# Mutating a nanobody against a Sphingobium PqqD family protein

A surface that mixes greasy side chains with acidic ones poses a chemical problem: a binder has to cover the hydrocarbon without stranding charges away from water. Here that surface spans helices, strands and loops of an HPr-rel-A system PqqD family protein from Sphingobium, and the binder is a 122-residue nanobody. Every structure and outcome below is a computer prediction, untested at the bench.

Target sequence: MERDAIAACALDGMTLLYHRASGQTHMVISPVPEILDALDETRPASPADIHRHMSQRYELGDAAEAVALIGAHLAELAGLGLVRGL

Starting nanobody: QVQLQESGGGLVQAGGSLRLSCAASGTISSFNTRGWYRQAPGKEREFVATISSILIRKYADSVKGRFTISRDNAKNTVYLQMNSLKPEDTAVYYCAVVVRDGSSSTGLTEYWGQGTQVTVSS

In silico complex, binder last:
């Protein structure tokens, strides 16, 4: 998974993502900004790679559940055109 | 429709502990973040703590080390363990659940509880 061209702006505990190609703005909250940061740091990354990277910073609970949820978030972001799948 | 019910508030002496619970009813997308906010009389509502769908936790600086947020997805409930309480923690505590709608074109939907009073006496 790789992050597509996005401008990010933080406002009052929320993150605005501006997708340059579509011109759309998306309001997101944790864990989406953290997943996107991990994508920038691990490129390219699978959900398992992202989980491994994020586990160095956060306590994520059950590994299989966390990997599955990261994958689900990535699938949603891919559907929005914000990331590219493998 | 999602409804949130807080419980566990009350009167406690400074240095004491309380555990707040927020049970949600209805169906919530797995893509949700839950949190606690508080509002003291005459003040603006302020952030206390959040916990994401993958258990990333965030806290206001004023509560770090004293408060712990957790969630039990099977019970559809979020908790706030409040230790070493101070009179400054006196407020109405609101539970919030924020979901990203399944539609690619929609933003976030916020659900709020009615609030539970926490009073910390000196």
């Amino acid at each position: 998974m790789e992050r597509d061209a996005i401008a990010a702006c933080a406002l009052d505990g929320m993150t605005l993502l501006y997708h340059r190609a579509s011109g759309q703005t998306h309001m997101v909250i944790s864990p989406v900004p953290e997943i996107l940061d991990a994508l920038d740091e691990t490129r390219p990354a699978s959900p398992a790679d992202i989980h491994r990277h994020m586990s160095q910073r956060y306590e994520l609970g059950d590994a299989a559940e966390a990997v599955a949820l990261i994958g689900a978030h990535l699938a949603e972001l891919a559907g929005l055109g914000l990331v590219r799948g493998l | 429709q999602v409804q949130l019910q807080e419980s566990g508030g009350g009167l406690v002496q400074a240095g004491g502990s309380l555990r707040l619970s927020c049970a949600a009813s209805g169906t919530i997308s797995s893509f949700n973040t839950r949190g606690w906010y508080r509002q003291a009389p005459g003040k603006e509502r302020e952030f206390v703590a959040t916990i994401s769908s993958i258990l990333i936790r965030k806290y206001a600086d004023s509560v770090k080390g004293r408060f712990t947020i957790s969630r039990d997805n099977a019970k559809n409930t979020v908790y706030l363990q409040m230790n070493s309480l101070k009179p400054e923690d006196t407020a109405v505590y609101y539970c919030a659940v924020v979901v990203r709608d399944g539609s690619s074109s929609t933003g976030l939907t916020e659900y709020w509880g009615q609030g539970t009073q926490v009073t910390v006496s000196s």

Residues are numbered sequentially along each chain, not by an antibody scheme. All mutations are in the nanobody, and each mutant is built on and compared with the baseline, the best design so far.

1. R100Q replaces an arginine in CDR3. The starting nanobody cannot be placed reliably on the target, so Arg100 has no known partners. Predicted binding is about the same, and the start remains the baseline. The mutant's placement is just as uncertain, leaving no contacts to interpret.

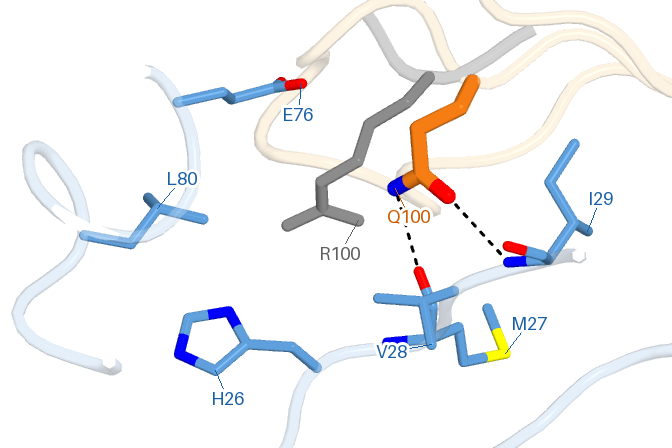
R100Q near target Met27, Val28 and Glu76, with the old side chain gray, the new one orange and target residues blue. Throughout, dashed lines are the polar contacts of just the one model drawn; some don't hold up in repeat predictions, and the text doesn't count them.

2. F31L/L108V shrinks hydrophobic residues in CDR1 and CDR3, neither with established contacts. The mutant is predicted to bind more tightly and becomes the baseline. A defined complex emerges, with Leu31 against target Ala72 and His73, and Val108 against target Met14 and Met27. Smaller side chains may let the loops settle, though either mutation could be responsible.

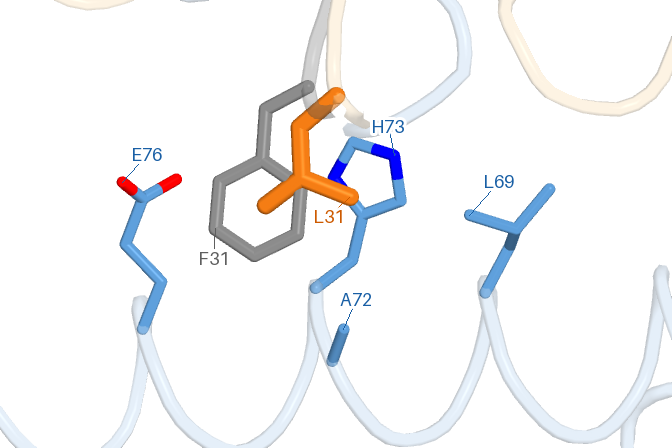
F31L beside target Leu69, Ala72, His73 and Glu76.

3. S52R puts a long, charged side chain in CDR2, where Ser52 nestles against target Ser30 and Pro31. Predicted binding is far weaker, and the mutation is dropped. The nanobody no longer has a dependable position, probably because arginine cannot fit the space that serine occupies.

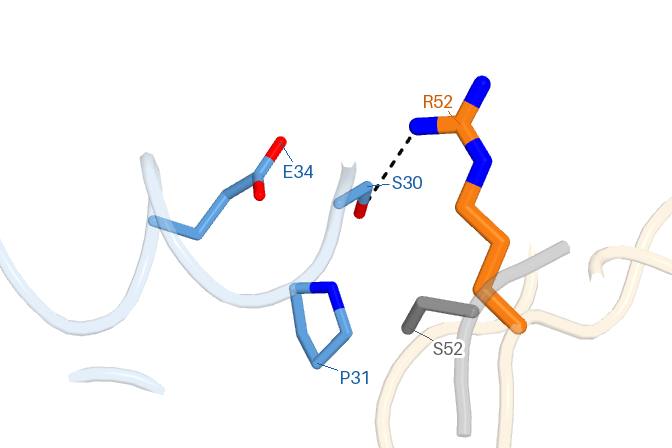
S52R with target Ser30, Pro31 and Glu34.

4. S105N alters a CDR3 serine that only grazes target Thr25. Predicted binding hardly moves, so the baseline stands. Asn105 hydrogen-bonds to target His26 through backbone, and binder Arg100 reaches target Leu80. A bond at the edge may merely replace one with water.

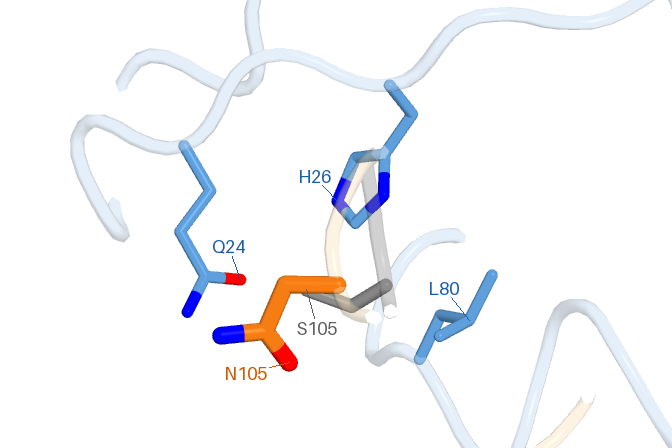
S105N near target Gln24, His26 and Leu80.

5. R57H swaps a CDR2 arginine that brushes target Glu59. This mutant is predicted to bind more weakly and is set aside. His57 finds no lasting partner, although binder Ile56 gains contact with target Leu60. Losing a positive charge near a glutamate could matter, but so faint a contact is a thin explanation.

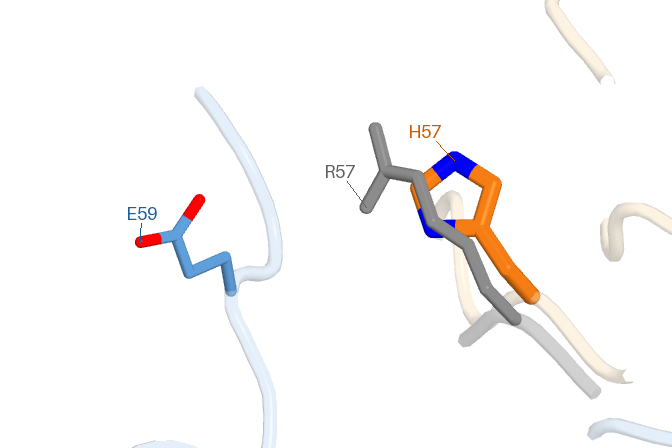
R57H next to target Glu59.

6. I56F/K58Y brings aromatic rings into CDR2. Ile56 lies against target Glu34 and Tyr58, while Lys58 forms a salt bridge with that same glutamate. Predicted binding is much weaker, and neither mutation is kept. No reliable complex remains. Crowding at 56, the lost salt bridge, or both could be the cause.

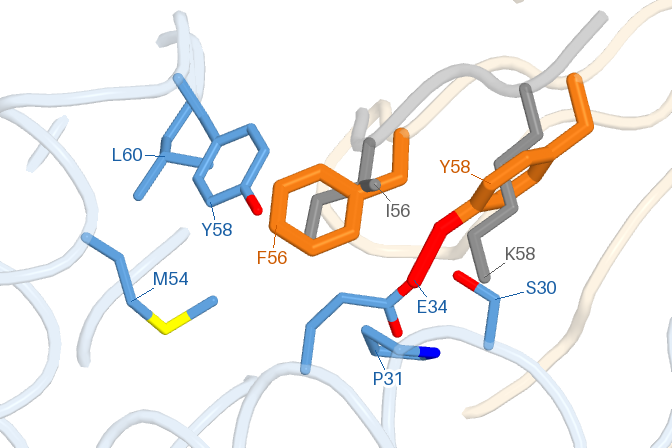
I56F/K58Y among target Pro31, Glu34, Tyr58 and Leu60.

7. I56W/V108I enlarges both Ile56, beside target Glu34 and Tyr58, and Val108, which rests on target Met14 and Met27. The pair is predicted to bind far more weakly and is discarded. The nanobody's placement becomes uncertain. Tryptophan is the more drastic change and the likelier suspect, but it is not tested alone.

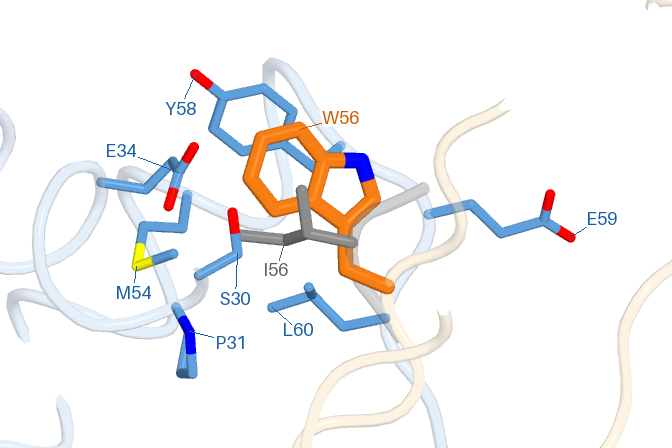
I56W with target Pro31, Glu34, Met54, Tyr58 and Leu60.

8. K58Q/R100N neutralizes two charges. Lys58 pairs with target Glu34, while Arg100 hydrogen-bonds to the backbone of target Met27 and leans on Glu76. Predicted binding is essentially unchanged, as is the baseline. Gln58 hydrogen-bonds to Glu34, and Asn100 meets target Val28, Val32 and the Ile29 backbone. Binder Phe47 and Ile56 also reach target Gly13 and Leu60, respectively. Neutral polar groups seem able to stand in for these charges.

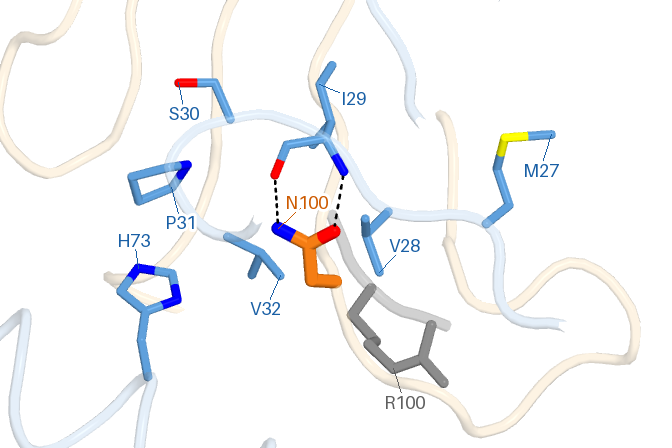
R100N near target Val28, Ile29 and Val32.

9. S52K/S105A changes the serine against target Ser30 and Pro31, along with the one skimming target Thr25. The result is far weaker predicted binding, and both are left behind. The complex is no longer well defined. This echoes S52R and suggests that lysine is also too large, though S105A may contribute.

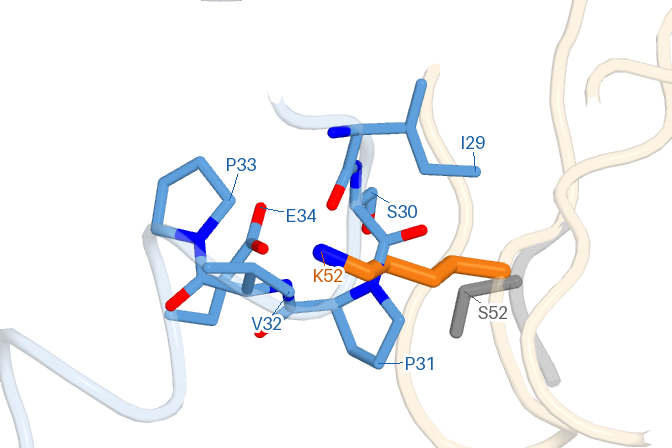
S52K laid onto the baseline's pose, beside target Ser30, Pro31 and Glu34.

10. S52A/V108I removes a hydroxyl next to target Ser30 and Pro31 and adds a carbon next to target Met14 and Met27. Predicted binding is weaker, so the baseline holds. Both new residues keep those neighbors, and binder Ile56 picks up target Leu60. The contacts do not explain the decline, although serine's hydroxyl may matter as well as its size.

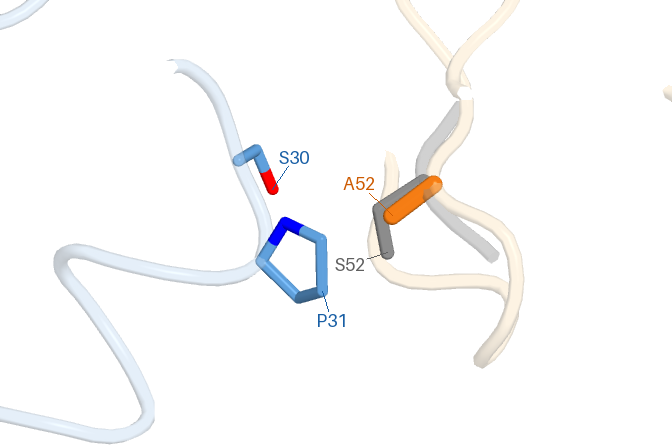
S52A against target Ser30 and Pro31.

11. I56K places a positive charge where isoleucine touches target Glu34 and Tyr58. The mutant is predicted to bind much more weakly and is not retained. It has no trustworthy placement. Despite the nearby glutamate, this spot appears to need isoleucine's shape and nonpolar surface.

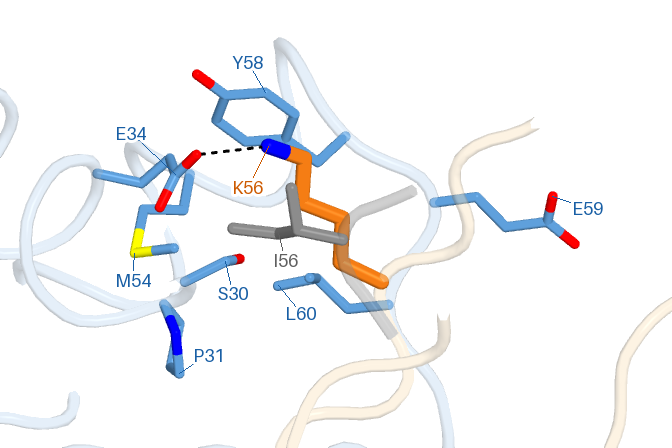
I56K among target Glu34, Tyr58, Glu59 and Leu60.

12. T33I/I56V changes Thr33 in CDR1, which touches target Ile29 and hydrogen-bonds to the Ser30 backbone, and shortens Ile56 beside target Glu34 and Tyr58. Predicted binding weakens sharply, and the pair is dropped. Again the complex is poorly defined. Isoleucine cannot make threonine's side-chain hydrogen bond, and valine may leave a gap, but the effects cannot be separated.

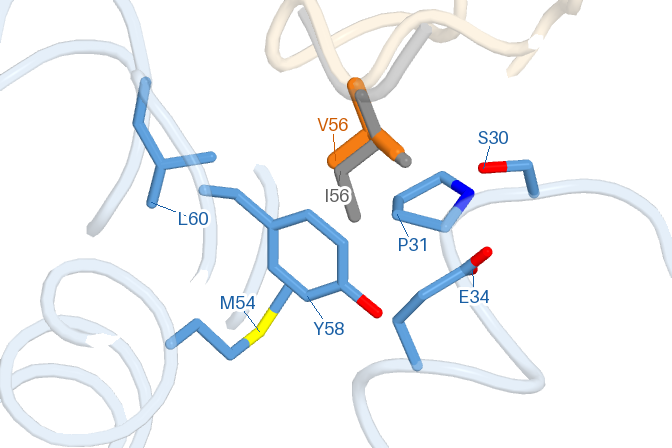
I56V with target Pro31, Glu34, Tyr58 and Leu60.

13. I54T/E110P alters CDR2's Ile54, tucked among target Pro31, Leu60, Leu69 and Ile70, and CDR3's Glu110, which touches target Met14. This mutant is predicted to bind more weakly and goes no further. Thr54 keeps only Pro31 and Leu69, and Pro110 has no lasting contact. Binder Arg100 trades its bond to target Met27 for a salt bridge with Glu76, while binder Ile56 gains target Leu60. Threonine probably suits the greasy pocket poorly, though proline could also distort CDR3.

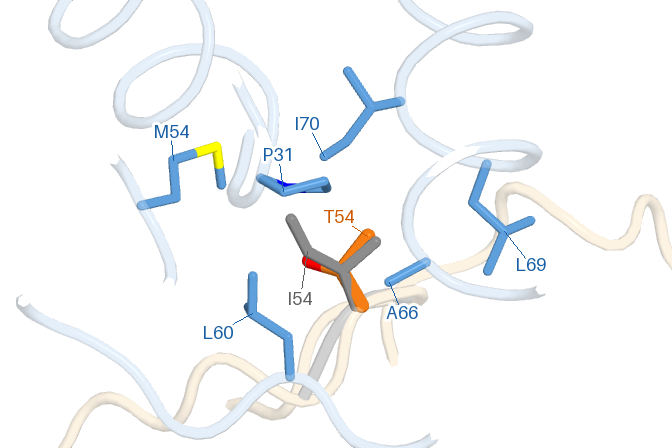
I54T among target Pro31, Leu60, Leu69 and Ile70.

14. S30Y/K58Y replaces CDR1's Ser30, which just reaches target Leu69, and Lys58, the salt-bridge partner of target Glu34. Predicted binding stays level, and the baseline is kept. Tyr30 covers target Leu69 and Ala72, Tyr58 rests against Glu34 and hydrogen-bonds to it, and binder Arg100 reaches target Leu80. Tyrosine thus seems tolerable at 58, pointing to I56F as the main problem in mutant 6.

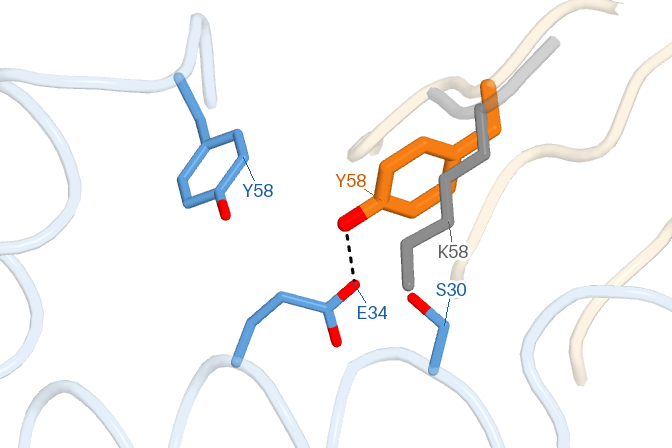
K58Y near target Ser30, Glu34 and Tyr58.

15. V98R/V108I changes CDR3's Val98, touching target Met14 and Ile29, and Val108, touching target Met14 and Met27. Predicted binding is far stronger, making this the new baseline. Arg98 retains only Ile29, which Ile108 now reaches in addition to both methionines, while binder Thr33 loses contact with it. Isoleucine may cover this hydrophobic patch more fully, yet V108I also appears in mutants 7 and 10. Arg98 shows no salt bridge to explain the gain, so credit belongs to the pair.

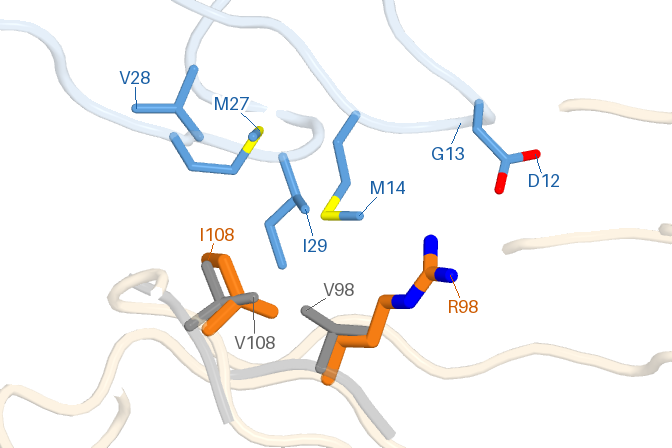
V98R/V108I near target Asp12, Met14, Met27 and Ile29.

16. L55G removes a CDR2 side chain that only skims target Glu59, Leu60 and Gly61. The mutant is predicted to bind more tightly and takes over as baseline. Gly55 itself touches little, but binder Ile54 gains a backbone-to-backbone hydrogen bond with target Gly61 and contact with Ala66. Binder Arg57 now hydrogen-bonds to the target's Glu59 backbone. Meanwhile, Arg98 loses target Ile29 and Arg100 loses target Glu76. Glycine's flexibility probably lets CDR2 fit more closely against the target's loop.

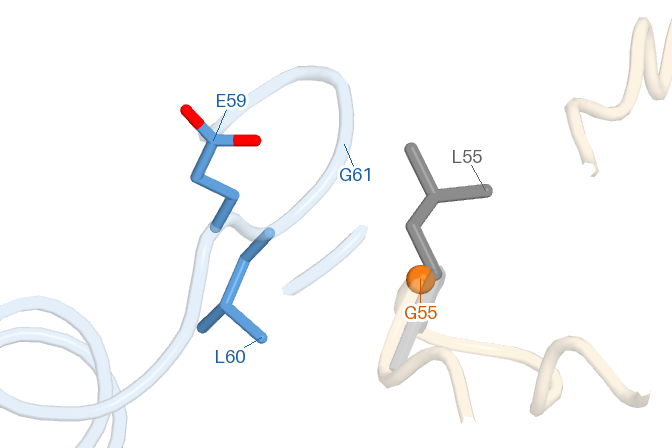
L55G beside target Glu59, Leu60 and Gly61.

17. S53N/E110V changes CDR2's Ser53, hydrogen-bonded to target His73, and Glu110, which by now has no stable partner. Predicted binding is weaker, and the baseline stays. Asn53 keeps the hydrogen bond and presses against target Leu69 and His73, while Val110 makes no lasting contact. Binder Ile54 loses touch with target Met54, so asparagine may nudge it out of place, though E110V could share the blame.

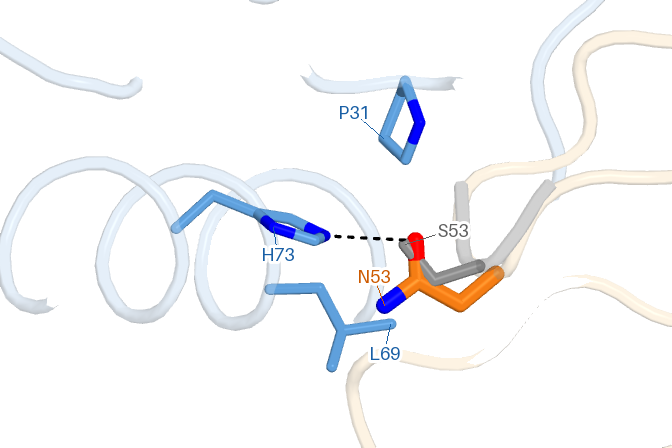
S53N with target Pro31, Leu69 and His73.

The best design is mutant 16, which carries F31L/L55G/V98R/L108I relative to the start. It has a confidently modelled interface and is predicted to bind far more tightly than the starting nanobody.

Final nanobody: QVQLQESGGGLVQAGGSLRLSCAASGTISSLNTRGWYRQAPGKEREFVATISSIGIRKYADSVKGRFTISRDNAKNTVYLQMNSLKPEDTAVYYCAVRVRDGSSSTGITEYWGQGTQVTVSS

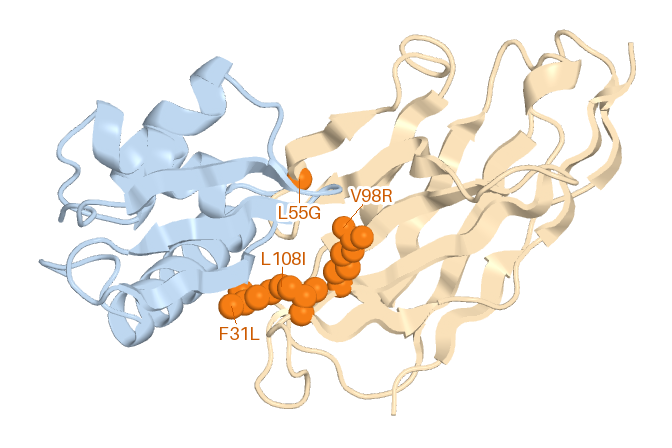
The final complex, with the target pale blue, the nanobody pale orange and side chains that differ from the start as orange spheres.

What does this target want? The predictions favor an interface centered on CDR2, with aliphatic side chains fitted closely to the target. Binder Ile54 fills the pocket of target Pro31, Met54, Leu60, Ala66, Leu69 and Ile70, and Ile56 lies against target Pro31, Glu34 and Tyr58. Glycine between them appears to allow backbone hydrogen bonding to the target's loop. Outside CDR2, Leu31 covers target Ala72 and His73, while Ile108, favored together with Arg98, covers target Met14, Met27, Val28 and Ile29.

Around these, the predictions favor small polar residues: Ser52 against target Ser30 and Pro31, Ser53 bonded to target His73, and Thr33 bonded to the target's Ser30 backbone. Arginine is preferred to histidine at 57, and framework Asn73 hydrogen-bonds to target Glu65. Positions 58 and 100 seem more forgiving, accepting neutral side chains that can still hydrogen-bond. The changes to avoid are long, charged residues at 52, any of the tested replacements for Ile56, and probably a smaller, polar residue at 54.